# Nanobody substitutions against glutamine--fructose-6-phosphate aminotransferase

The target is glutamine--fructose-6-phosphate aminotransferase [isomerizing] from an Oscillospiraceae bacterium.

Target sequence: MLLSDTEKIKPFAETANSSGYICFIGRGLDYCTAMEASLKLKEISYIPCEAYAAGELKHGTISLIDKDSLTVALCGFNELKSKTVSNVNEVKARDGKIITVADSDADIIIPETMDLFTPMLEIIPMQLLAYYTALSRGCPIDKPRNLAKSVTVE

Starting nanobody, numbered sequentially rather than by an antibody scheme: QVQLQESGGGLVQAGGSLRLSCTVSGRIDNILGMGWFRQAAGKGREFVAAMDVGDGSPYHTDSVKGRFTISKDSAKNTMYLQMNSLKPEDTAVYYCAHLFLDSSSNSVVFELNWGQGTQVTVSS

Structure prediction before any mutation:
């Protein structure tokens, strides 16, 4: 894994770094990936972020969405894509920043594939996002706070 | 360009073992992930196992868990699929694939590149 091609992720990482709140959303298996992506970003960049099933954006939850927030929408499953796009439009209506991941018409494009493999194709771009976000913040890449306790303290 | 060379397929009796190899050459620095897929006659291609190139985390489809193990040898730029306790339903053409970020697009596009496949036949 080298820097030249994967550096195309840097603009998204700069958006994440400048955001006060980051939310990962997805439906079905995309929600499982959203949770993993949120955990990875927290672990290595220490940015406050959460994951929601996209249908769980409610008045209380959506009140955190504004021009200083970033929502990363995982739209890998075609059967649920239209519902996830609707949730993206709700975020946009509140001036929230958006990054989309899908097999077409998205900011980050992944290969079209079998549904059970889709989370793996999504997590790799999300790991790159987390890596470049941490790099932009000057965080130790291989020593997140939780992981550093088990590796460096012993 | 990345080239994938698959080997290790063949005929084996049920309960037997095979090890598939996928040797990688060319622009290895462009590889973000690798995996094995298979296609039985008359069926679609299905996911078997994959590995994150960075941290080496393996993933296996449920039907092969406990029987198949994906691994790598970084010194040889080779990924393996160790297949134990083979069953007739494992009969298929097995494909190696890698995930890469397309360098020719202004957009951020992740793509899969495929090997030519190797036949595994498990007789009962």
């Amino acid at each position: 894994m080298l820097l030249s091609d994967t550096e195309k992720i840097k603009p998204f990482a700069e958006t994440a770094n400048s955001s006060g709140y980051i939310c990962f959303i997805g439906r079905g298996l995309d929600y499982c990936t959203a949770m993993e992506a949120s955990l990875k970003l927290k672990e290595i960049s220490y940015i406050p972020c959460e994951a929601y099933a996209a249908g769980e954006l409610k008045h209380g939850t959506i009140s955190l969405i504004d021009k200083d927030s970033l929502t990363v929408a995982l739209c890998g499953f075609n059967e649920l894509k239209s519902k996830t796009v609707s949730n993206v439009n709700e975020v946009k209506a509140r001036d929230g920043k958006i990054i989309t991941v899908a097999d077409s018409d998205a900011d980050i494009i992944i290969p079209e594939t079998m549904d059970l493999f889709t989370p793996m194709l999504e997590i790799i771009p999300m790991q790159l996002l987390a890596y470049y976000t941490a790099l932009s913040r000057g965080c130790p890449i291989d020593k997140p706070r939780n992981l550093a306790k088990s590796v460096t303290v012993e | 360009q990345v080239q994938l060379q698959e080997s290790g397929g063949g005929l084996v009796q049920a309960g037997g073992s095979l090890r598939l190899s996928c040797t990688v050459s060319g622009r290895i620095d462009n590889i973000l992930g690798m995996g094995w897929f298979r296609q039985a006659a008359g069926k679609g291609r299905e996911f078997v196992a994959a590995m994150d190139v960075g941290d080496g985390s393996p993933y296996h489809t449920d039907s092969v868990k406990g029987r198949f193990t994906i691994s790598k040898d970084s010194a040889k730029n080779t990924m393996y699929l160790q297949m134990n306790s083979l069953k007739p339903e494992d009969t298929a053409v097995y494909y190696c694939a890698h995930l890469f970020l397309d360098s020719s697009s202004n957009s951020v596009v992740f793509e899969l590149n495929w090997g030519q496949g190797t036949q595994v036949t498990v007789s009962s």

All structures and binding outcomes here are computed predictions, not measurements.

## Trial 1: D29Y and L101F

With D29Y and L101F, predicted binding is far weaker than for the starting design. Originally, D29 in CDR1 rests against target L2, and L101 in CDR3 lies against the target's helical D5, T6 and K8. The variant cannot be placed reliably, so its contacts are unknown. Aromatic rings may be too bulky here. The starting design remains the current lead.

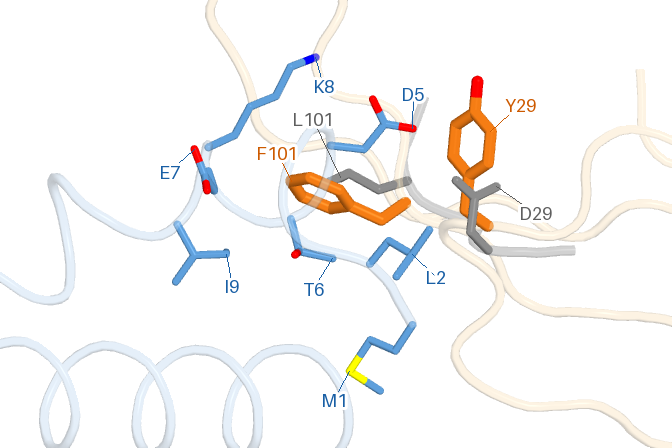
D29Y and L101F laid onto the earlier pose near target L2, D5, T6 and K8, with old side chains gray, new ones orange and target residues blue. In every panel, a dashed line is a polar contact in that particular model; the text counts only contacts that most of the models share.

## Trial 2: L101F and V109L

Pairing L101F with V109L is predicted to diminish binding sharply. In the current lead, V109 sits against I109 on a target strand. Both substitutions enlarge hydrophobic side chains already in contact, and no dependable pose emerges. The recurrence of L101F makes it a suspect, though it is not tested alone. Neither is kept.

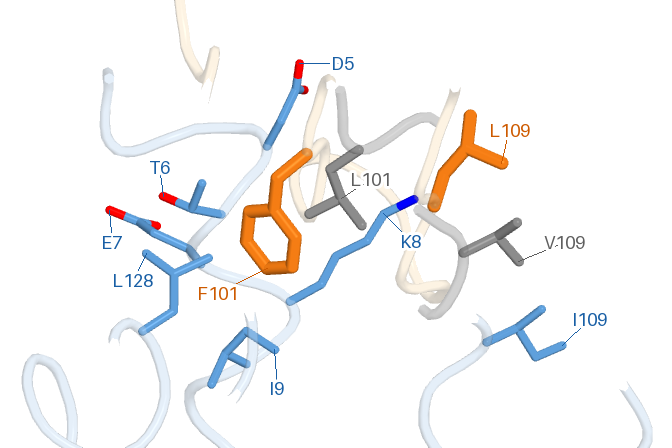
V109L and L101F laid onto the earlier pose, near target D5, K8 and I109.

## Trial 3: N30V and D102I

The N30V and D102I variant is predicted to bind worse and is dropped. Binder N30 only grazes target D5, while binder D102 makes a backbone hydrogen bond to target K8. Branched hydrophobic side chains may suit this charged patch poorly, but the new pose is too uncertain to tell.

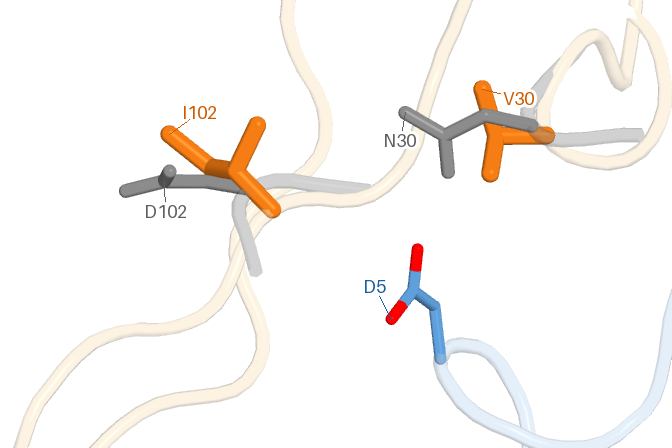
N30V and D102I overlaid on the earlier pose, with target D5.

## Trial 4: L101N and L112G

Predicted affinity is much lower with L101N and L112G. The current lead uses these CDR3 leucines to touch the target's D5, T6 and K8 patch and its loop residue P111. Asparagine is polar and glycine has no side chain, so lost packing is a plausible cause, though there is no trustworthy pose to check. Both leucines stay.

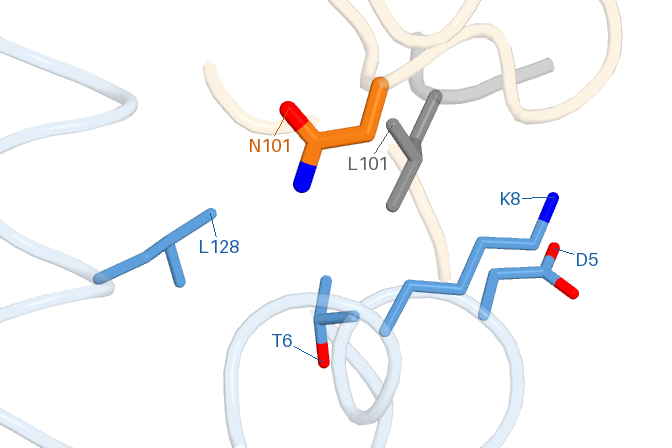
L101N placed on the earlier pose, near target D5, T6, K8 and L128.

## Trial 5: M51Y and S103Y

M51Y and S103Y give far weaker predicted binding and are discarded. M51 in CDR2 has no consistent target contact, and S103 in CDR3 only brushes target D5 and K8. The variant has no reliable placement, and these sparse contacts do not explain the loss.

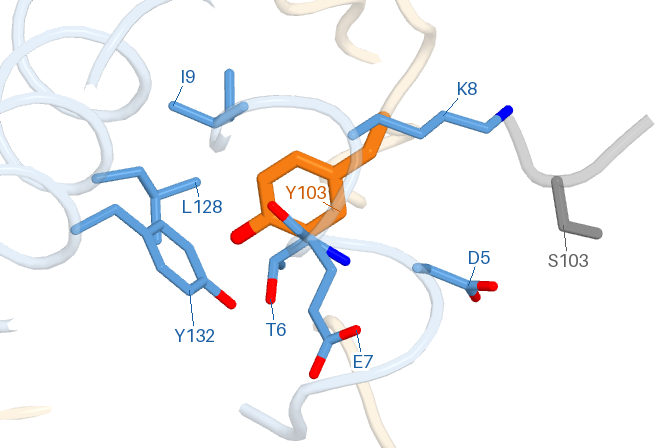
S103Y laid onto the earlier pose, with target D5, K8, L128 and Y132.

## Trial 6: G33L and S107R

Together, G33L and S107R are predicted to boost binding. G33 in CDR1 scarcely reaches target I124, whereas leucine packs against the target's helical F117. In CDR3, the faint contact of S107 with target K8 becomes a backbone hydrogen bond from R107. Elsewhere, binder N30 gains a hydrogen bond to target D5, and binder L32 and L112 reach target I124 and F117, respectively.

Better cover of the hydrophobic surface may explain the gain, but neither substitution is isolated. Both enter the current lead.

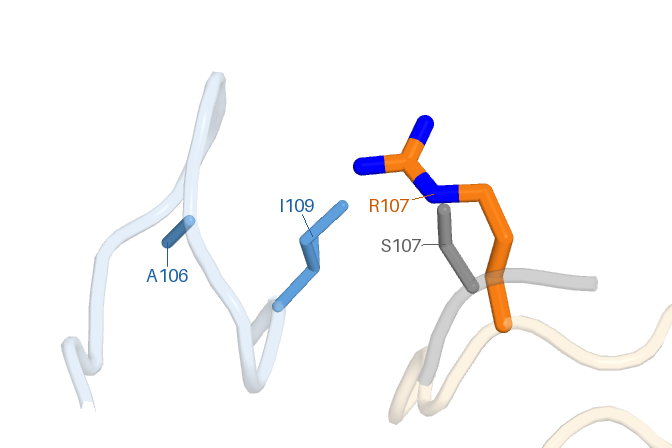
S107R with target A106 and I109.

## Trial 7: L32A and L112I

With L32A and L112I, the nanobody is predicted to bind far worse. Binder A32 still meets target I124, with less side chain to bury. Binder I112 keeps target P111 but loses F117, perhaps because isoleucine branches closer to the backbone. The bond from binder N30 to target D5 also goes, although binder V108 gains target I9. Thinner hydrophobic packing is a likely cost, and the current lead stands.

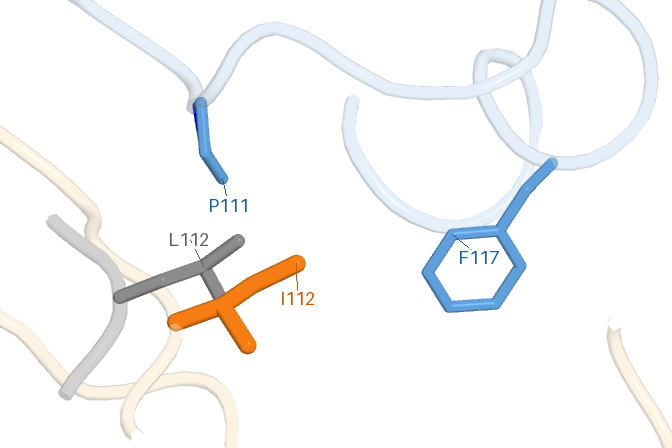
L112I beside target P111 and F117.

## Trial 8: S105G and V109D

Predicted affinity is far lower after S105G and V109D, so neither is retained. Binder G105 preserves the backbone bond to target K8, and binder D109 still lies against target I109, while binder N30 loses its bond to target D5. Aspartate may pay for shedding water beside a hydrophobic residue, and glycine may loosen CDR3.

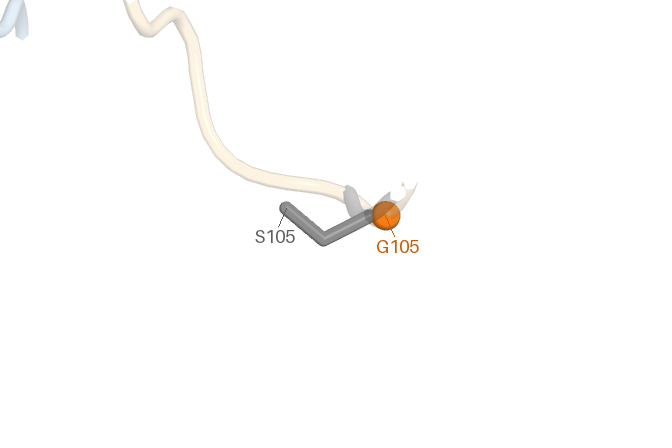
S105G, with no target residue near enough to draw.

## Trial 9: Y59P and N106K

Y59P and N106K leave predicted binding about the same. Proline in CDR2 touches target M120 as tyrosine does, and lysine in CDR3 gives up only a marginal contact with target K8. Hydrogen bonds from binder N30 to target D5 and binder R107 to target K8 disappear, suggesting that neither is essential. The current lead is unchanged.

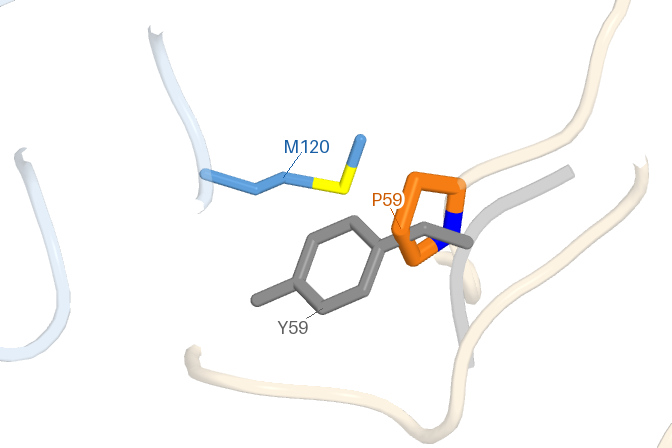
Y59P next to target M120.

## Trial 10: L101N and F110Y

Combining L101N with F110Y is predicted to diminish binding. Binder N101 hydrogen-bonds to the backbone of target D5 but no longer packs against T6 or K8. Binder Y110 keeps its backbone pairing with target I109, while trading target I9 and L128 for I110. Its hydroxyl may sit poorly in this nonpolar pocket.

The salt bridge from binder R27 to target D5 is also lost, and new contacts with target M1, R145 and N146 apparently do not compensate. The pair is set aside.

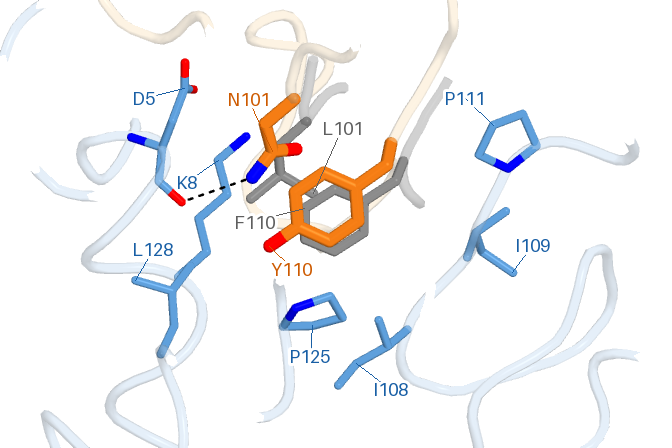
F110Y and L101N among target D5, K8, I108, P125 and L128.

## Trial 11: R27Q and F110W

Predicted binding is weaker with R27Q and F110W, and the current lead stays. Neutral Q27 in CDR1 cannot form the salt bridge to target D5. Binder W110 retains the backbone bond to target I109 and contact with P125 and L128, but leaves target I9 and I108 for I124. The larger ring may fit less well, although the substitutions' effects cannot be separated.

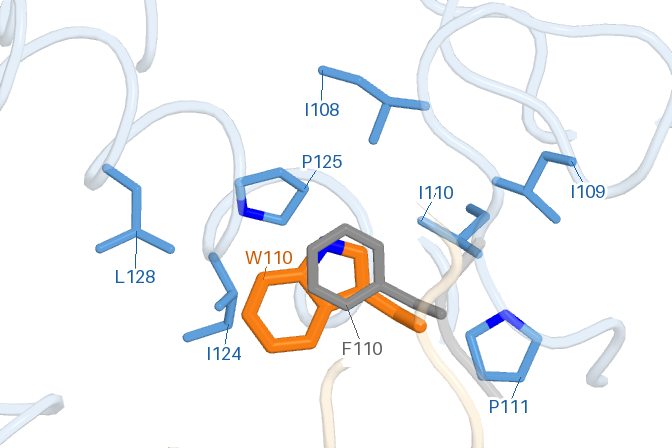
F110W with target I108, I109, I124, P125 and L128.

## Trial 12: G54I and S57R

Predicted affinity is higher with G54I and S57R. Neither original CDR2 residue holds a stable target contact. Now I54 lies against target I124, Q127, L128 and L147, and R57 forms a salt bridge with the target's helical E36. Binder D52 and D55 also gain hydrogen bonds to target Q127.

CDR2 seems to widen the interface by matching hydrophobic surface and opposite charge. The pair is carried forward as the current lead.

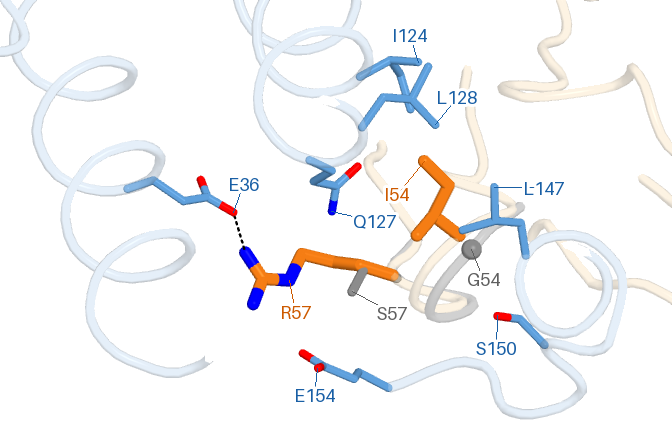
G54I and S57R, with the old binder laid onto the new pose, near target E36, I124, Q127, L128 and L147.

## Trial 13: L32Y and D52N

The design with L32Y and D52N is predicted to bind better and becomes the current lead. Binder Y32 keeps leucine's contacts with target I124 and L128 and extends to T6. Binder N52 preserves the hydrogen bond to target Q127 without a negative charge. Either the ring's reach or the easier burial of a neutral amide could help.

Packing also adjusts: binder V108 and F110 gain target I9 and I124, respectively, while binder I54 and L101 release target L147 and K8.

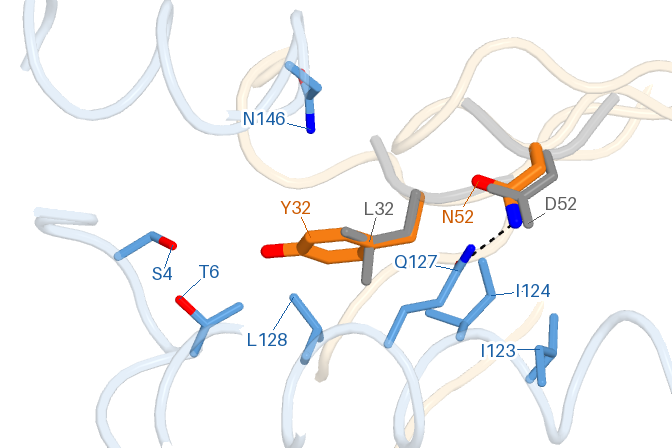
L32Y and D52N near target T6, I124, Q127 and L128.

## Trial 14: N106S and V108L

N106S and V108L make little difference to predicted affinity and are not adopted. Binder S106 skims target K8 as asparagine does. Binder L108 reproduces valine's packing against target K8, I9, F12 and I108 and its backbone bond to target I109, so the site appears to accept either side chain. Binder R107 picks up target I109, while framework F47 loses target M114.

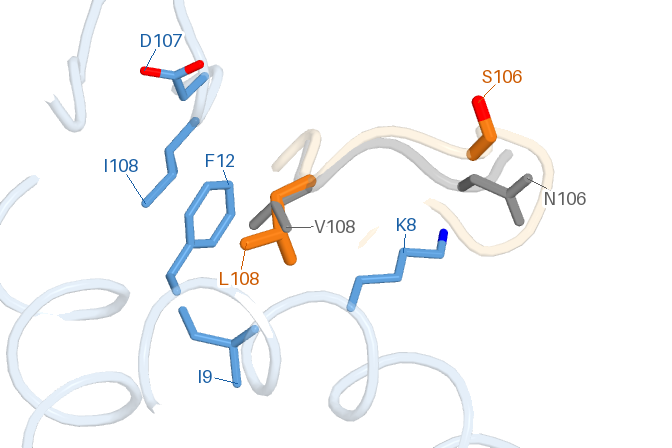
V108L and N106S with target K8, I9, F12 and I108.

## Trial 15: L33P and D55N

L33P with D55N is predicted to diminish binding greatly. Binder L33 covers target F117, M120 and I124, whereas proline makes no lasting contact. Binder N55 bonds to target E36 in place of Q127. The pose shifts, separating binder Y32 from target T6, N52 from target Q127 and I54 from target I124. Proline may distort CDR1, or the changed bond may pull CDR2 aside. The current lead holds.

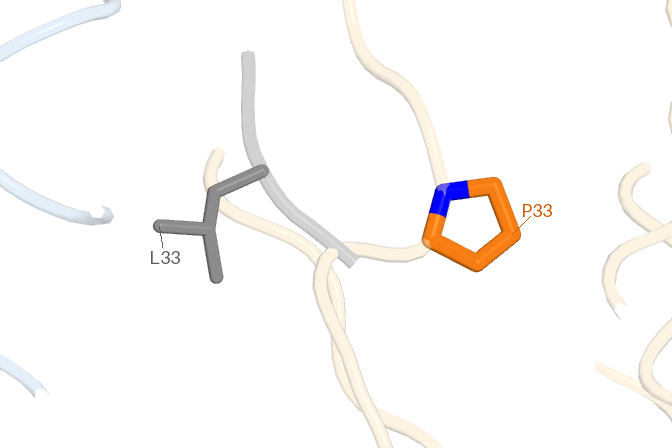
L33P, with the old binder laid onto the new pose and no target residue close enough to draw.

## Trial 16: I31Q and V53Q

With I31Q and V53Q, predicted binding is much weaker. Both original residues engage target N146, I31 through a backbone hydrogen bond and V53 through packing. Neither glutamine keeps a steady contact, and the nanobody adopts a different pose. The branched hydrophobic residues may help hold CDR1 and CDR2 in shape, and both stay in the current lead.

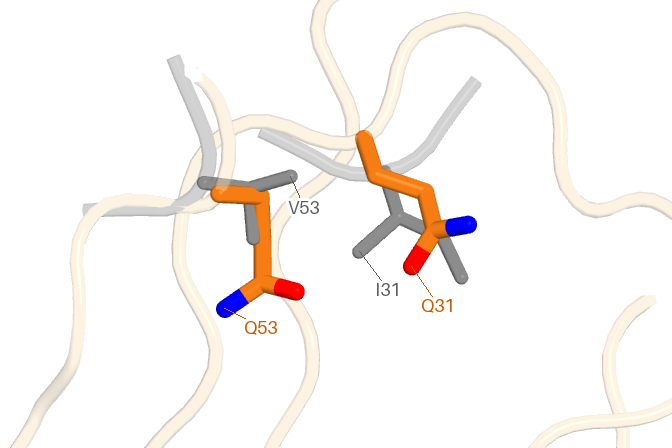
V53Q and I31Q, with the old binder overlaid on the new pose and no target residue within drawing range.

## Trial 17: R27N and L33I

Predicted affinity is essentially unchanged by R27N and L33I. Binder N27 loses the salt bridge to target D5, while binder I33 keeps target F117, M120 and I124 and adds L121. Either the salt bridge contributes little or the added packing offsets its loss. Neither substitution is carried forward.

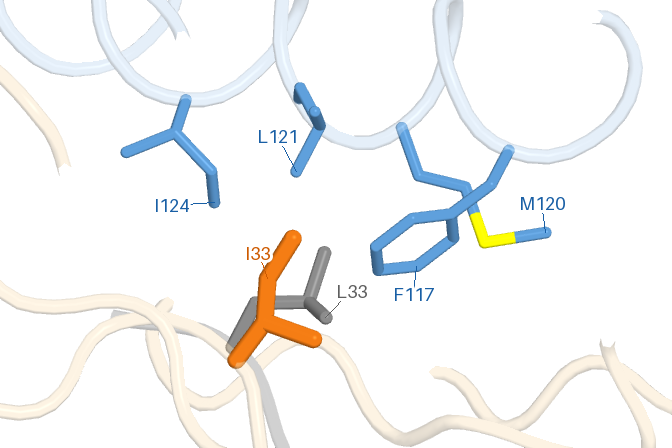
L33I among target F117, M120, L121 and I124.

## Trial 18: D55P and R107Y

The D55P and R107Y variant is predicted to bind much worse and is dropped. Binder Y107 keeps the backbone bond to target K8, but P55 trades a hydrogen bond to target Q127 for a glancing touch. Neighboring binder I54 also loses target I124 and L128. Proline may bend CDR2 away from its contacts, though a cost from R107Y cannot be excluded.

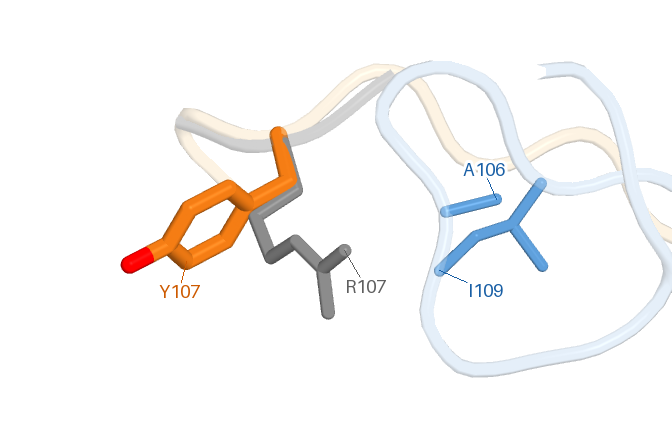
R107Y beside target A106 and I109.

## The resulting design

The best design comes from trial 13 and carries L32Y, G33L, D52N, G54I, S57R and S107R. It is predicted to bind far better than the start, with a confidently modelled interface.

Final sequence: QVQLQESGGGLVQAGGSLRLSCTVSGRIDNIYLMGWFRQAAGKGREFVAAMNVIDGRPYHTDSVKGRFTISKDSAKNTMYLQMNSLKPEDTAVYYCAHLFLDSSSNRVVFELNWGQGTQVTVSS

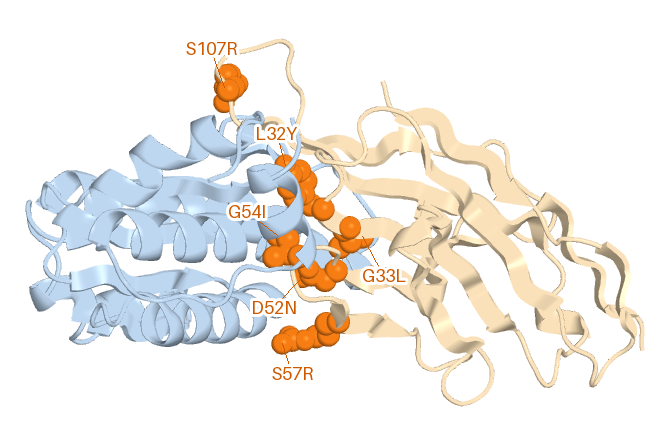
The whole final complex, with the target pale blue, the binder pale orange and side chains that differ from the start as orange spheres.

## What this target wants from a binder

The predictions favor broad hydrophobic cover of the target's helical surface from F117 to L128. Substitutions come in pairs throughout, so preferences at single positions are inferences. In CDR1, the favored side chains are a large one such as tyrosine at 32 and leucine or isoleucine at 33. Binder F37, F47, L99 and L112 extend this packing toward target P111 and M114.

In CDR2, the predictions favor hydrophobic I54, hydrogen-bonding N52 and D55 facing target Q127, and positive R57 opposite target E36. Binder I31 and V53 engage target N146.

In CDR3, V108 and F110 pair their backbones with target I109, while D102, S105 and R107 make backbone bonds to target K8. The favored binder residues are leucine at 101 and 112, valine or leucine at 108, valine at 109 and phenylalanine at 110.

Binder changes to avoid, all seen in pairs with weaker predicted binding, include proline at 33 or 55, glutamine at 31 or 53, alanine at 32, phenylalanine or asparagine at 101, aspartate or leucine at 109, tyrosine or tryptophan at 110, and glycine or isoleucine at 112. Binder positions 59 and 106 appear more tolerant.